Nanobody variants against a DUF5615 domain-containing protein

The surface this nanobody covers, on a DUF5615 domain-containing protein from Alphaproteobacteria, spans helices, strands and loops, with hydrophobic side chains lying among charged and polar ones. All structures and binding changes here come from a computational model, and none is measured.

The target sequence is: MSRRKSSIPFFTDNDVPDDVGRFLWDSGHDVTRLRDVMLDSSADPVVAAACRQQGLVLITHNVKHFRAIVRDHEVTRGQVDTLNRIEMGCKQIRSKARMEAALSLIEAEWARAEAQKTGMRIWIGDEVIRIHR

The starting binder is: QLQLVESGGGLVQPGGSLRLSCEASGFDFNYRGAGWYRQAPGKQRELVAYINVLGEPSYADSVKGRFTISRDNAKNTVYLQMNSLRPEDTAIYYCAKEEKGYEGSSSWYWGKGTPVTVSS

Backbone model:
């Protein structure tokens, strides 16, 4: 089936299983793994800032840590954070299956977020997918 | 199809400046690593500057402090600002785009090059 929208620039944190990134890549999206860009000593706030600047969509299982980073950034700047992210709130063993289930929704939400120039934030649990606007 | 179009080359006196541009079409340039290489007559093509997907630049030692790589996401374009130019910077400058496979293998797509001549 032909896709009619541009690829999504995903960026996977090291806690995301490789079969998730493989699935997204095989589905026609760009995927960068944190480990491939040689940021071994980079702190997570630095990674978040780079993803913001470059318009990347961060995928992470480390949901609480990145929520804290976002909150600290919002407090420091006095502005709503713009980090695009997919928060994996499911069991790691289920990550690929849950991403497969969510992909069409992610693609639709990305198109909306790009058109409205708003951020994209999606939480993927074991049973439920939530869009935060 | 992927196309890389360089512009901004030319003739300049030592100490002068030039700004090279590279616009990509056919792919999203801004979500991939990109770089500038140069090749002087009789020499191998050498890396001048690279910017990764996170926007982190790196430079050859010979140009550090004089050249700056950057990108403009809105224009799908990568730039090389070249200051304090020297005759040794004379070369054909090539824009290069990283094309990577998911499992870590990489290849490069090259533009046609833009000549830069630095002469007194």
């Amino acid at each position: 089936m032909s896709r009619r929208k541009s690829s999504i620039p995903f960026f996977t944190d090291n806690d995301v299983p490789d079969d998730v990134g493989r699935f997204l890549w095989d589905s026609g999206h760009d995927v960068t793994r944190l480990r491939d860009v040689m940021l071994d000593s980079s702190a997570d706030p630095v990674v978040a800032a780079a993803c913001r600047q470059q318009g990347l969509v961060l995928i992470t299982h480390n949901v609480k840590h990145f929520r804290a980073i976002v909150r600290d950034h919002e407090v420091t700047r006095g502005q709503v954070d713009t980090l695009n992210r997919i928060e994996m709130g499911c069991k790691q063993i289920r990550s690929k299956a849950r991403m497969e289930a969510a992909l069409s929704l992610i693609e639709a939400e990305w198109a909306r977020a790009e058109a409205q120039k708003t951020g994209m934030r999606i939480w993927i649990g074991d049973e439920v997918i939530r869009i935060h606007r | 199809q992927l196309q890389l179009v360089e512009s901004g080359g030319g003739l300049v006196q030592p100490g002068g400046s030039l700004r090279l541009s590279c616009e990509a079409s056919g792919f999203d340039f801004n979500y991939r690593g990109a770089g500038w290489y140069r090749q002087a007559p009789g020499k191998q093509r050498e890396l001048v500057a690279y910017i990764n997907v996170l926007g982190e630049p790196s430079y050859a030692d010979s140009v550090k402090g004089r050249f700056t790589i950057s990108r403009d996401n809105a224009k799908n374009t990568v730039y090389l600002q070249m200051n304090s130019l020297r005759p040794e910077d004379t070369a054909i400058y090539y824009c290069a785009k990283e094309e990577k496979g998911y499992e870590g293998s990489s290849s490069w797509y090259w533009g046609k090059g833009t000549p830069v001549t630095v002469s007194s």

Numbering is sequential along each chain, with no antibody scheme, and every replacement is in the binder. At the start, the binder's CDR1 loop sets Y31 against target P9 and L56, and pairs R32 with target D30. In CDR2, V53 meets target T32 and L56, L54 rests among target F11, V37, L39 and A50, and E56 lies against target L39. In CDR3, K100 hydrogen-bonds to target T32, Y102 lies along the helix bearing target W25, and E103 forms a salt bridge with target R22.

The first design replaces D with R at position 28, in CDR1. This variant probably binds the target better, by the model's estimate, and becomes the best design so far. Neither side chain holds a steady contact with the target, so there is no direct explanation. Elsewhere, binder N30 and N52 gain hydrogen bonds to the backbone of target Q54 and M38 respectively, while binder E56 comes near the like charge of target D40.

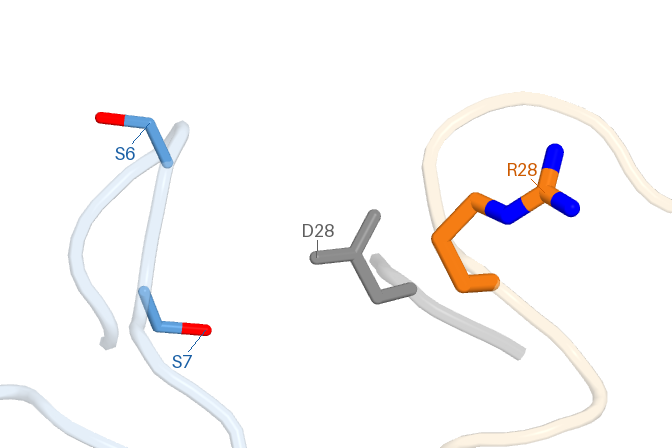
D to R at position 28, with the old side chain gray, the new one orange, and target S6 and S7 blue. Each close-up shows one of several predicted models, with close polar atoms joined by dashes; the discussion ignores those that don't recur across predictions.

The variant with G to P at position 101, in CDR3, is compared with the best design so far, and its predicted binding is judged far worse. The glycine only grazes target W25, yet with proline the model cannot place the binder reliably. Proline restricts the backbone and may disturb the loop that presents binder Y102.

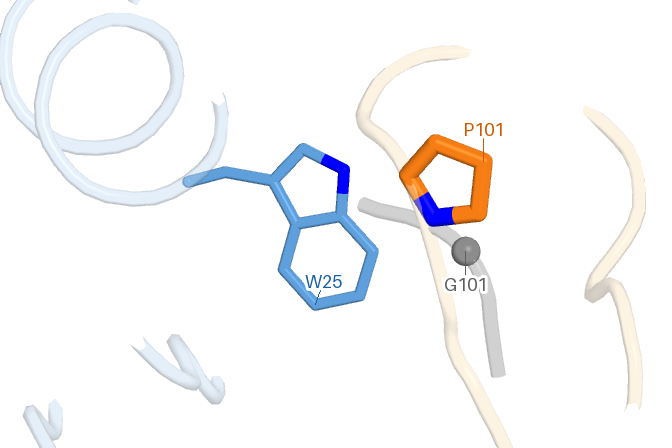
G to P at position 101, beside target W25.

Carrying N to L at position 52, V to K at position 53 and Y to L at position 102, the binder is predicted to bind far worse, with no dependable pose. Leucine cannot repeat the side-chain hydrogen bond from binder N52 to target M38, lysine brings a charge toward target L56, and position 102 loses its broad ring. Any of these could be responsible.

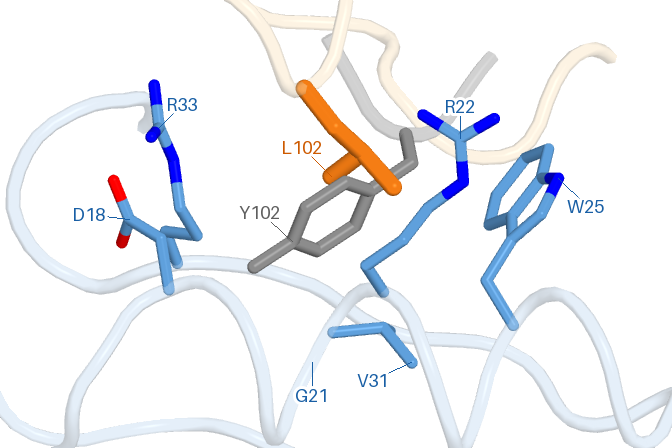
Y to L at position 102, among target R22, W25, V31 and R33.

Together, R to Y at position 32, G to S at position 55 and E to D at position 103 push predicted binding sharply upward. Binder Y32 trades the salt bridge with target D30 for a hydrogen bond and close packing against that residue. Binder S55 hydrogen-bonds to target Q54, which glycine hardly reaches. The shorter D103 gives up the salt bridge to target R22 but escapes the like charge of target D18, and only brushes target R33.

Nearby, binder Y31 gains a hydrogen bond to target E114, and target Q54 bonds to the backbones of binder N30 and V53 while releasing binder R71. No single replacement can take the credit. All three join R28 in the best design so far.

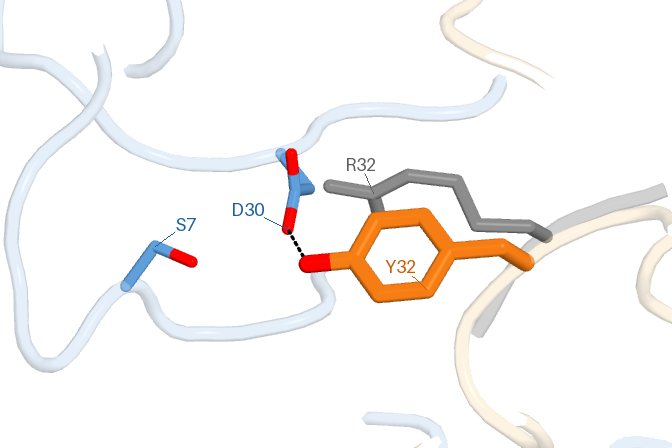
R to Y at position 32, with target S7 and D30.

The variant with Y to K at position 32, N to Y at position 52 and D to M at position 103 is expected to bind far worse. No convincing complex emerges. Lysine removes the ring lying on target D30, and tyrosine may be too bulky beside target V37 and M38. Position 103 has little contact to lose, though the effects cannot be separated.

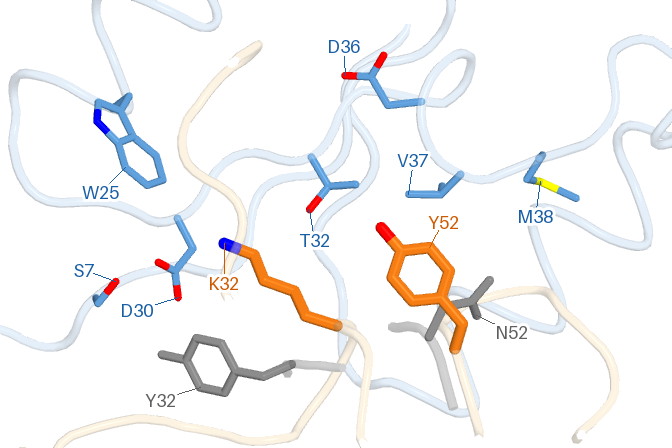
Y to K at position 32 and N to Y at position 52, with target D30, V37 and M38.

Set against the best design so far, N to M at position 52 is judged far worse in predicted binding. The asparagine fits against target V37 and bonds to the backbone of target M38, whereas methionine leaves the pose uncertain. A longer, nonpolar side chain seems poorly suited to this stretch of target backbone.

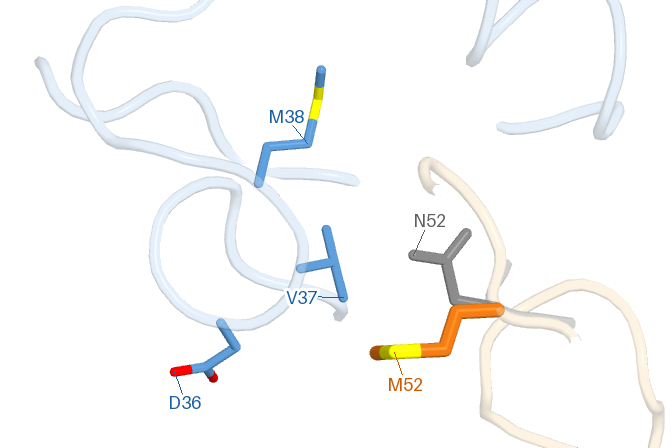
N to M at position 52, near target D36, V37 and M38.

With Y to L at position 31, the binder is modelled as binding far worse and has no settled placement. The tyrosine lies against target P9 and G55 and hydrogen-bonds to target E114. Leucine remains hydrophobic but lacks both the flat ring and the hydroxyl, and either loss may matter.

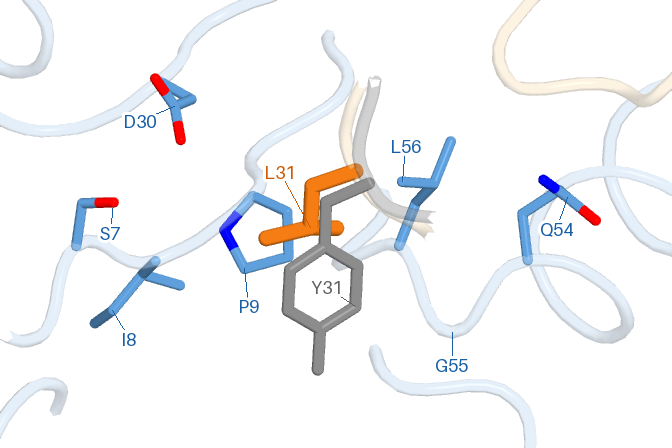
Y to L at position 31, laid onto the earlier design's pose, with target P9, G55 and L56.

Replacing S with H at position 55 pushes predicted binding downward. Histidine leans on target Q53 but loses the serine's hydrogen bond to target Q54, which appears to be the more useful contact. A new bond from binder E99 to the backbone of target M1 does not make up the difference.

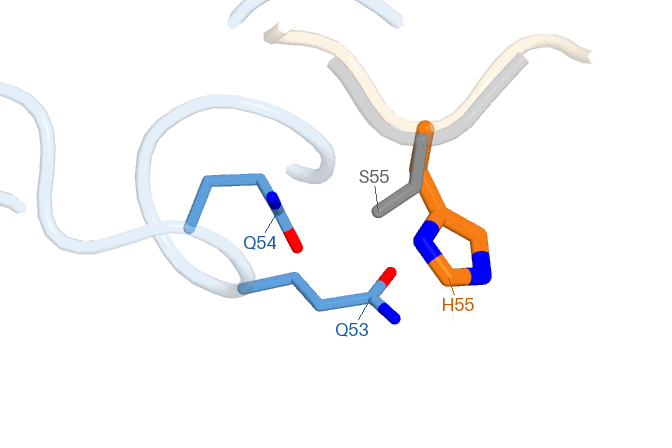
S to H at position 55, beside target Q53 and Q54.

The variant with Y to H at position 32, E to W at position 56 and G to Y at position 101 probably binds about equally, as modelled, and is not carried forward. Binder W56 keeps the contact with target L39 without placing a like charge by target D40, and binder Y101 settles against target W25. However, binder H32 scarcely reaches target D30, and binder N52 loses its contacts with target V37 and M38. Gains and losses may cancel.

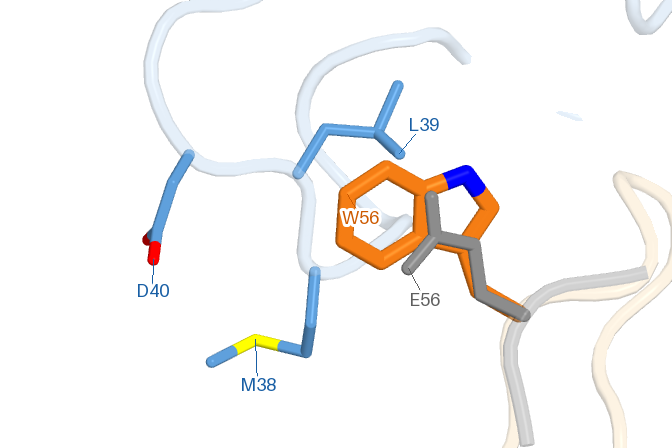
E to W at position 56, with target M38, L39 and D40.

The design with L to W at position 54 is weighed against the best design so far, and its computed binding is far worse. Leucine nestles in the hydrophobic patch of target F11, V37, L39 and A50. Tryptophan gives no trustworthy pose, presumably because its double ring needs more room than the patch offers.

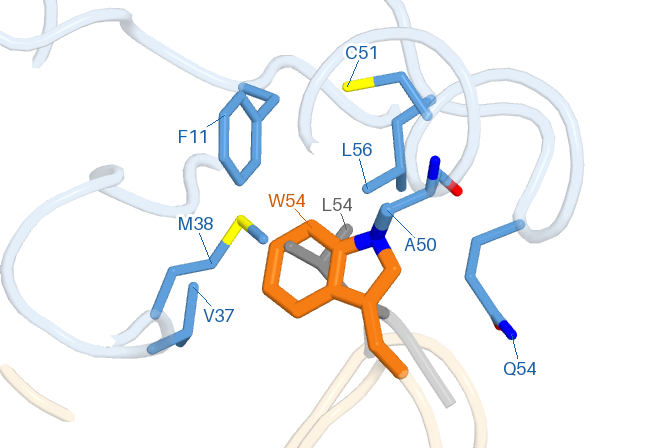
L to W at position 54, among target F11, V37, A50 and L56.

Carrying N to V at position 52, the binder is predicted to bind far worse, and its position on the target is unresolved. Valine is compact, so excess length cannot be the whole problem here. Like methionine, it lacks an amide to offer the backbone of target M38, suggesting that asparagine's polarity and shape matter together.

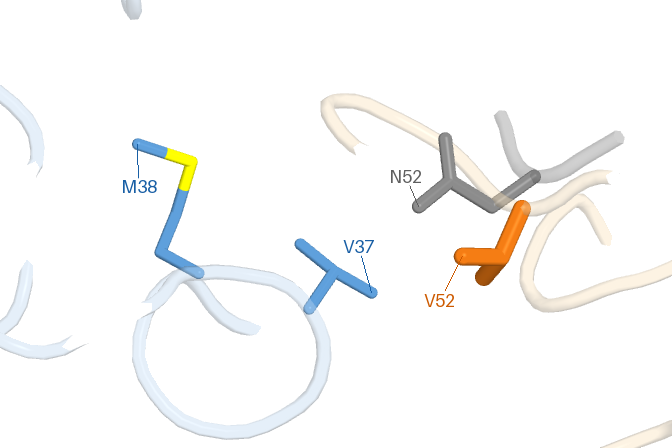
N to V at position 52, beside target V37 and M38.

Combining Y to I at position 31, Y to W at position 32 and E to D at position 56 drives predicted binding steeply downward. The model finds no reliable arrangement. The tyrosines that bond to target E114 and D30 are both gone, while aspartate keeps a negative charge at the position facing target D40. The earlier leucine result makes position 31 a plausible contributor.

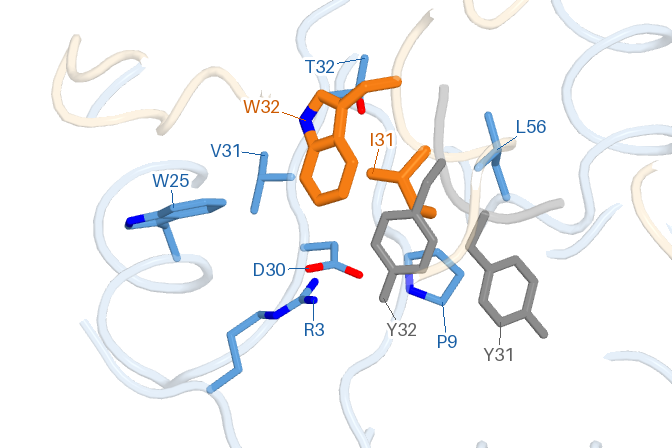
Y to I at position 31 and Y to W at position 32, with target P9, D30 and L56.

The variant with V to M at position 53 is expected to bind the target far worse. Valine sits against target F11, T32 and L56 while its backbone bonds to target Q54. Methionine is also hydrophobic but yields no clear pose, suggesting a space that suits only a short side chain.

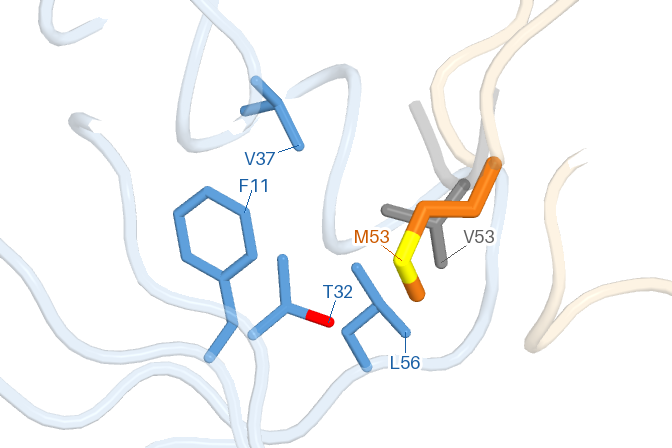
V to M at position 53, among target F11, T32, V37 and L56.

Compared with the best design so far, Y to T at position 102 is judged far worse in modelled binding. The tyrosine spreads across target D18, G21, R22, W25, V31 and R33, with hydrogen bonds to D18 and the backbones of D18 and R22. Its own backbone also bonds to target R33. Threonine keeps a hydroxyl but is probably too small to span this surface, and the pose becomes doubtful.

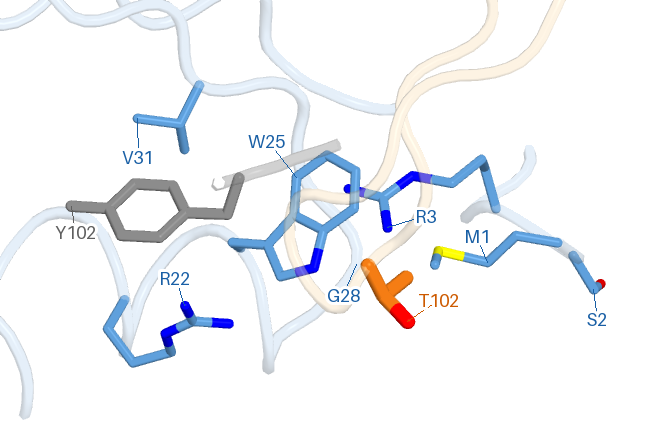
Y to T at position 102, laid onto the earlier design's pose, with target R22, W25 and V31.

With L to H at position 54, K to I at position 100 and G to K at position 104, the binder is predicted to bind far worse and cannot be placed with confidence. In the best design so far, binder K100 only skims target W25 and D36, and binder G104 target R33 and D36. Suspicion therefore falls on the polar histidine facing the hydrophobic patch around target F11, although this design does not isolate it.

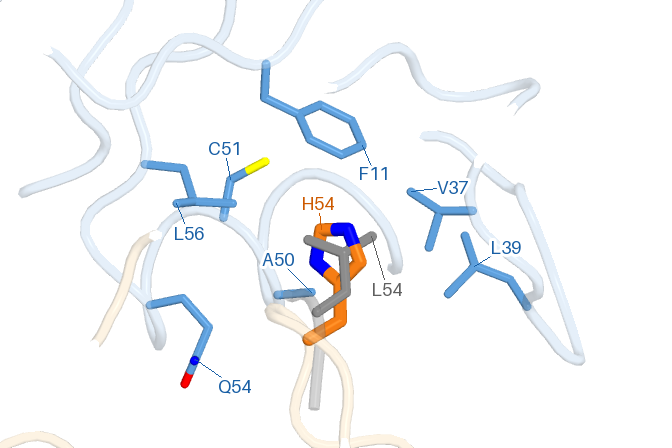
L to H at position 54, laid onto the earlier design's pose, with target F11, V37, L39 and A50.

Taken together, N to V at position 30, Y to L at position 31 and Y to Q at position 102 send computed binding far downward, leaving no credible pose. Binder N30 exchanges hydrogen bonds with target Q54, and valine's side chain can make none. Both tyrosine rings also disappear, and the leucine at position 31 is already damaging alone.

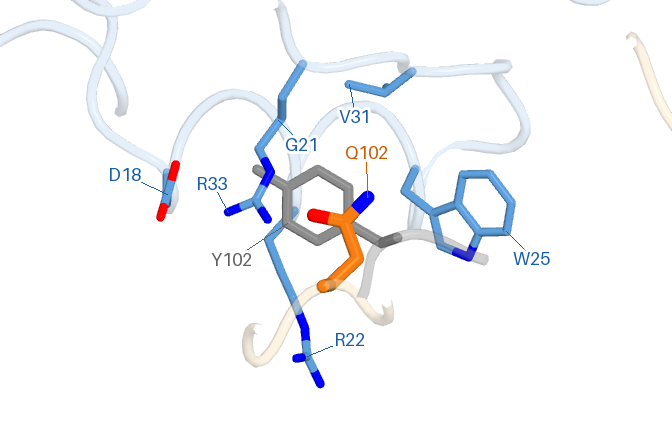
Y to Q at position 102, among target D18, R22, W25 and R33.

The variant with S to R at position 55 probably binds about equally, by prediction, so serine stays. Arginine keeps a hydrogen bond to target Q54 and lies along target Q53 and Q54, while binder Y102 loses its backbone bond to target R33. Read beside the histidine result, this suggests that bonding to target Q54 matters more here than size.

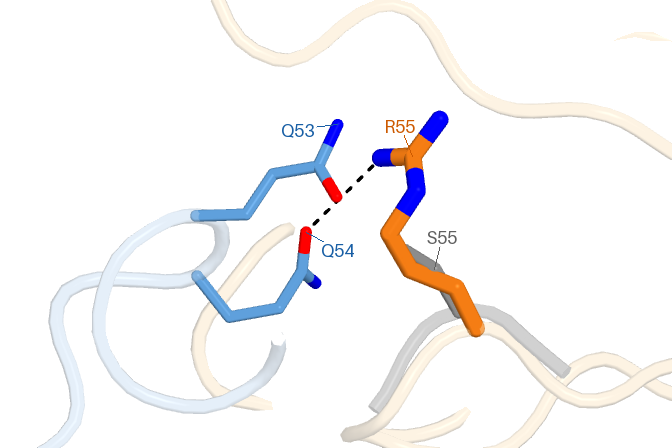
S to R at position 55, beside target Q53 and Q54.

The design with Y to R at position 31, N to D at position 52 and S to G at position 55 is assessed against the best design so far, and its predicted binding is far worse. It has no well-defined pose. The ring against target P9 and the serine bond to target Q54 are removed. Aspartate resembles asparagine in shape but is charged and normally cannot donate a hydrogen bond. Each loss may contribute.

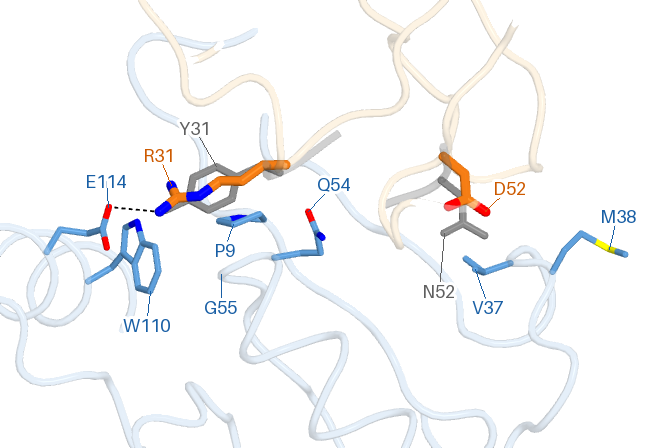
Y to R at position 31 and N to D at position 52, with target P9, V37, M38 and E114.

The best design overall carries D to R at position 28, R to Y at position 32, G to S at position 55 and E to D at position 103. It is predicted to bind far better than the start, with a confidently modelled interface.

Its sequence is: QLQLVESGGGLVQPGGSLRLSCEASGFRFNYYGAGWYRQAPGKQRELVAYINVLSEPSYADSVKGRFTISRDNAKNTVYLQMNSLRPEDTAIYYCAKEEKGYDGSSSWYWGKGTPVTVSS

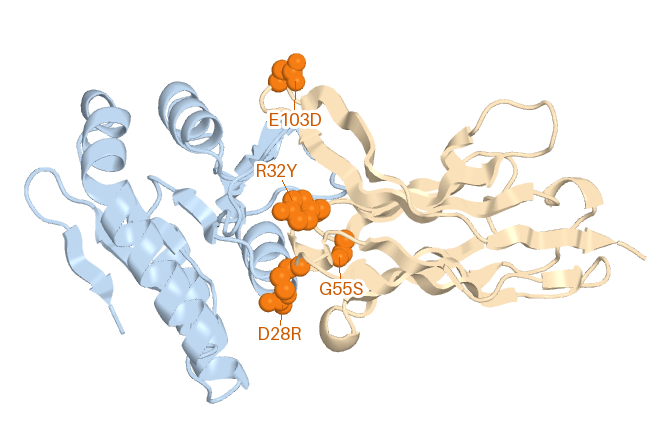
The whole complex, with the target pale blue, the binder pale orange, and side chains that differ from the start as orange spheres.

The predictions favor a binder with tyrosines at positions 31 and 102, the first reaching target P9 and E114 and the second covering the surface around target R22 and W25. In CDR2 they favor asparagine at 52 beside the backbone of target M38, with valine at 53 and leucine at 54 fitted to the hydrophobic patch around target F11. They also favor hydrogen-bond partners around target Q54, supplied by binder N30, the V53 backbone, framework N73, and serine or arginine at 55. Arginine at 28 helps for unclear reasons, while tyrosine at 32 and aspartate at 103 are supported only as part of a group. The replacements to avoid, on these predictions, are smaller nonaromatic residues at 31 or 102, nonpolar ones at 52, longer or bulkier ones at 53 or 54, histidine at 55 and proline at 101.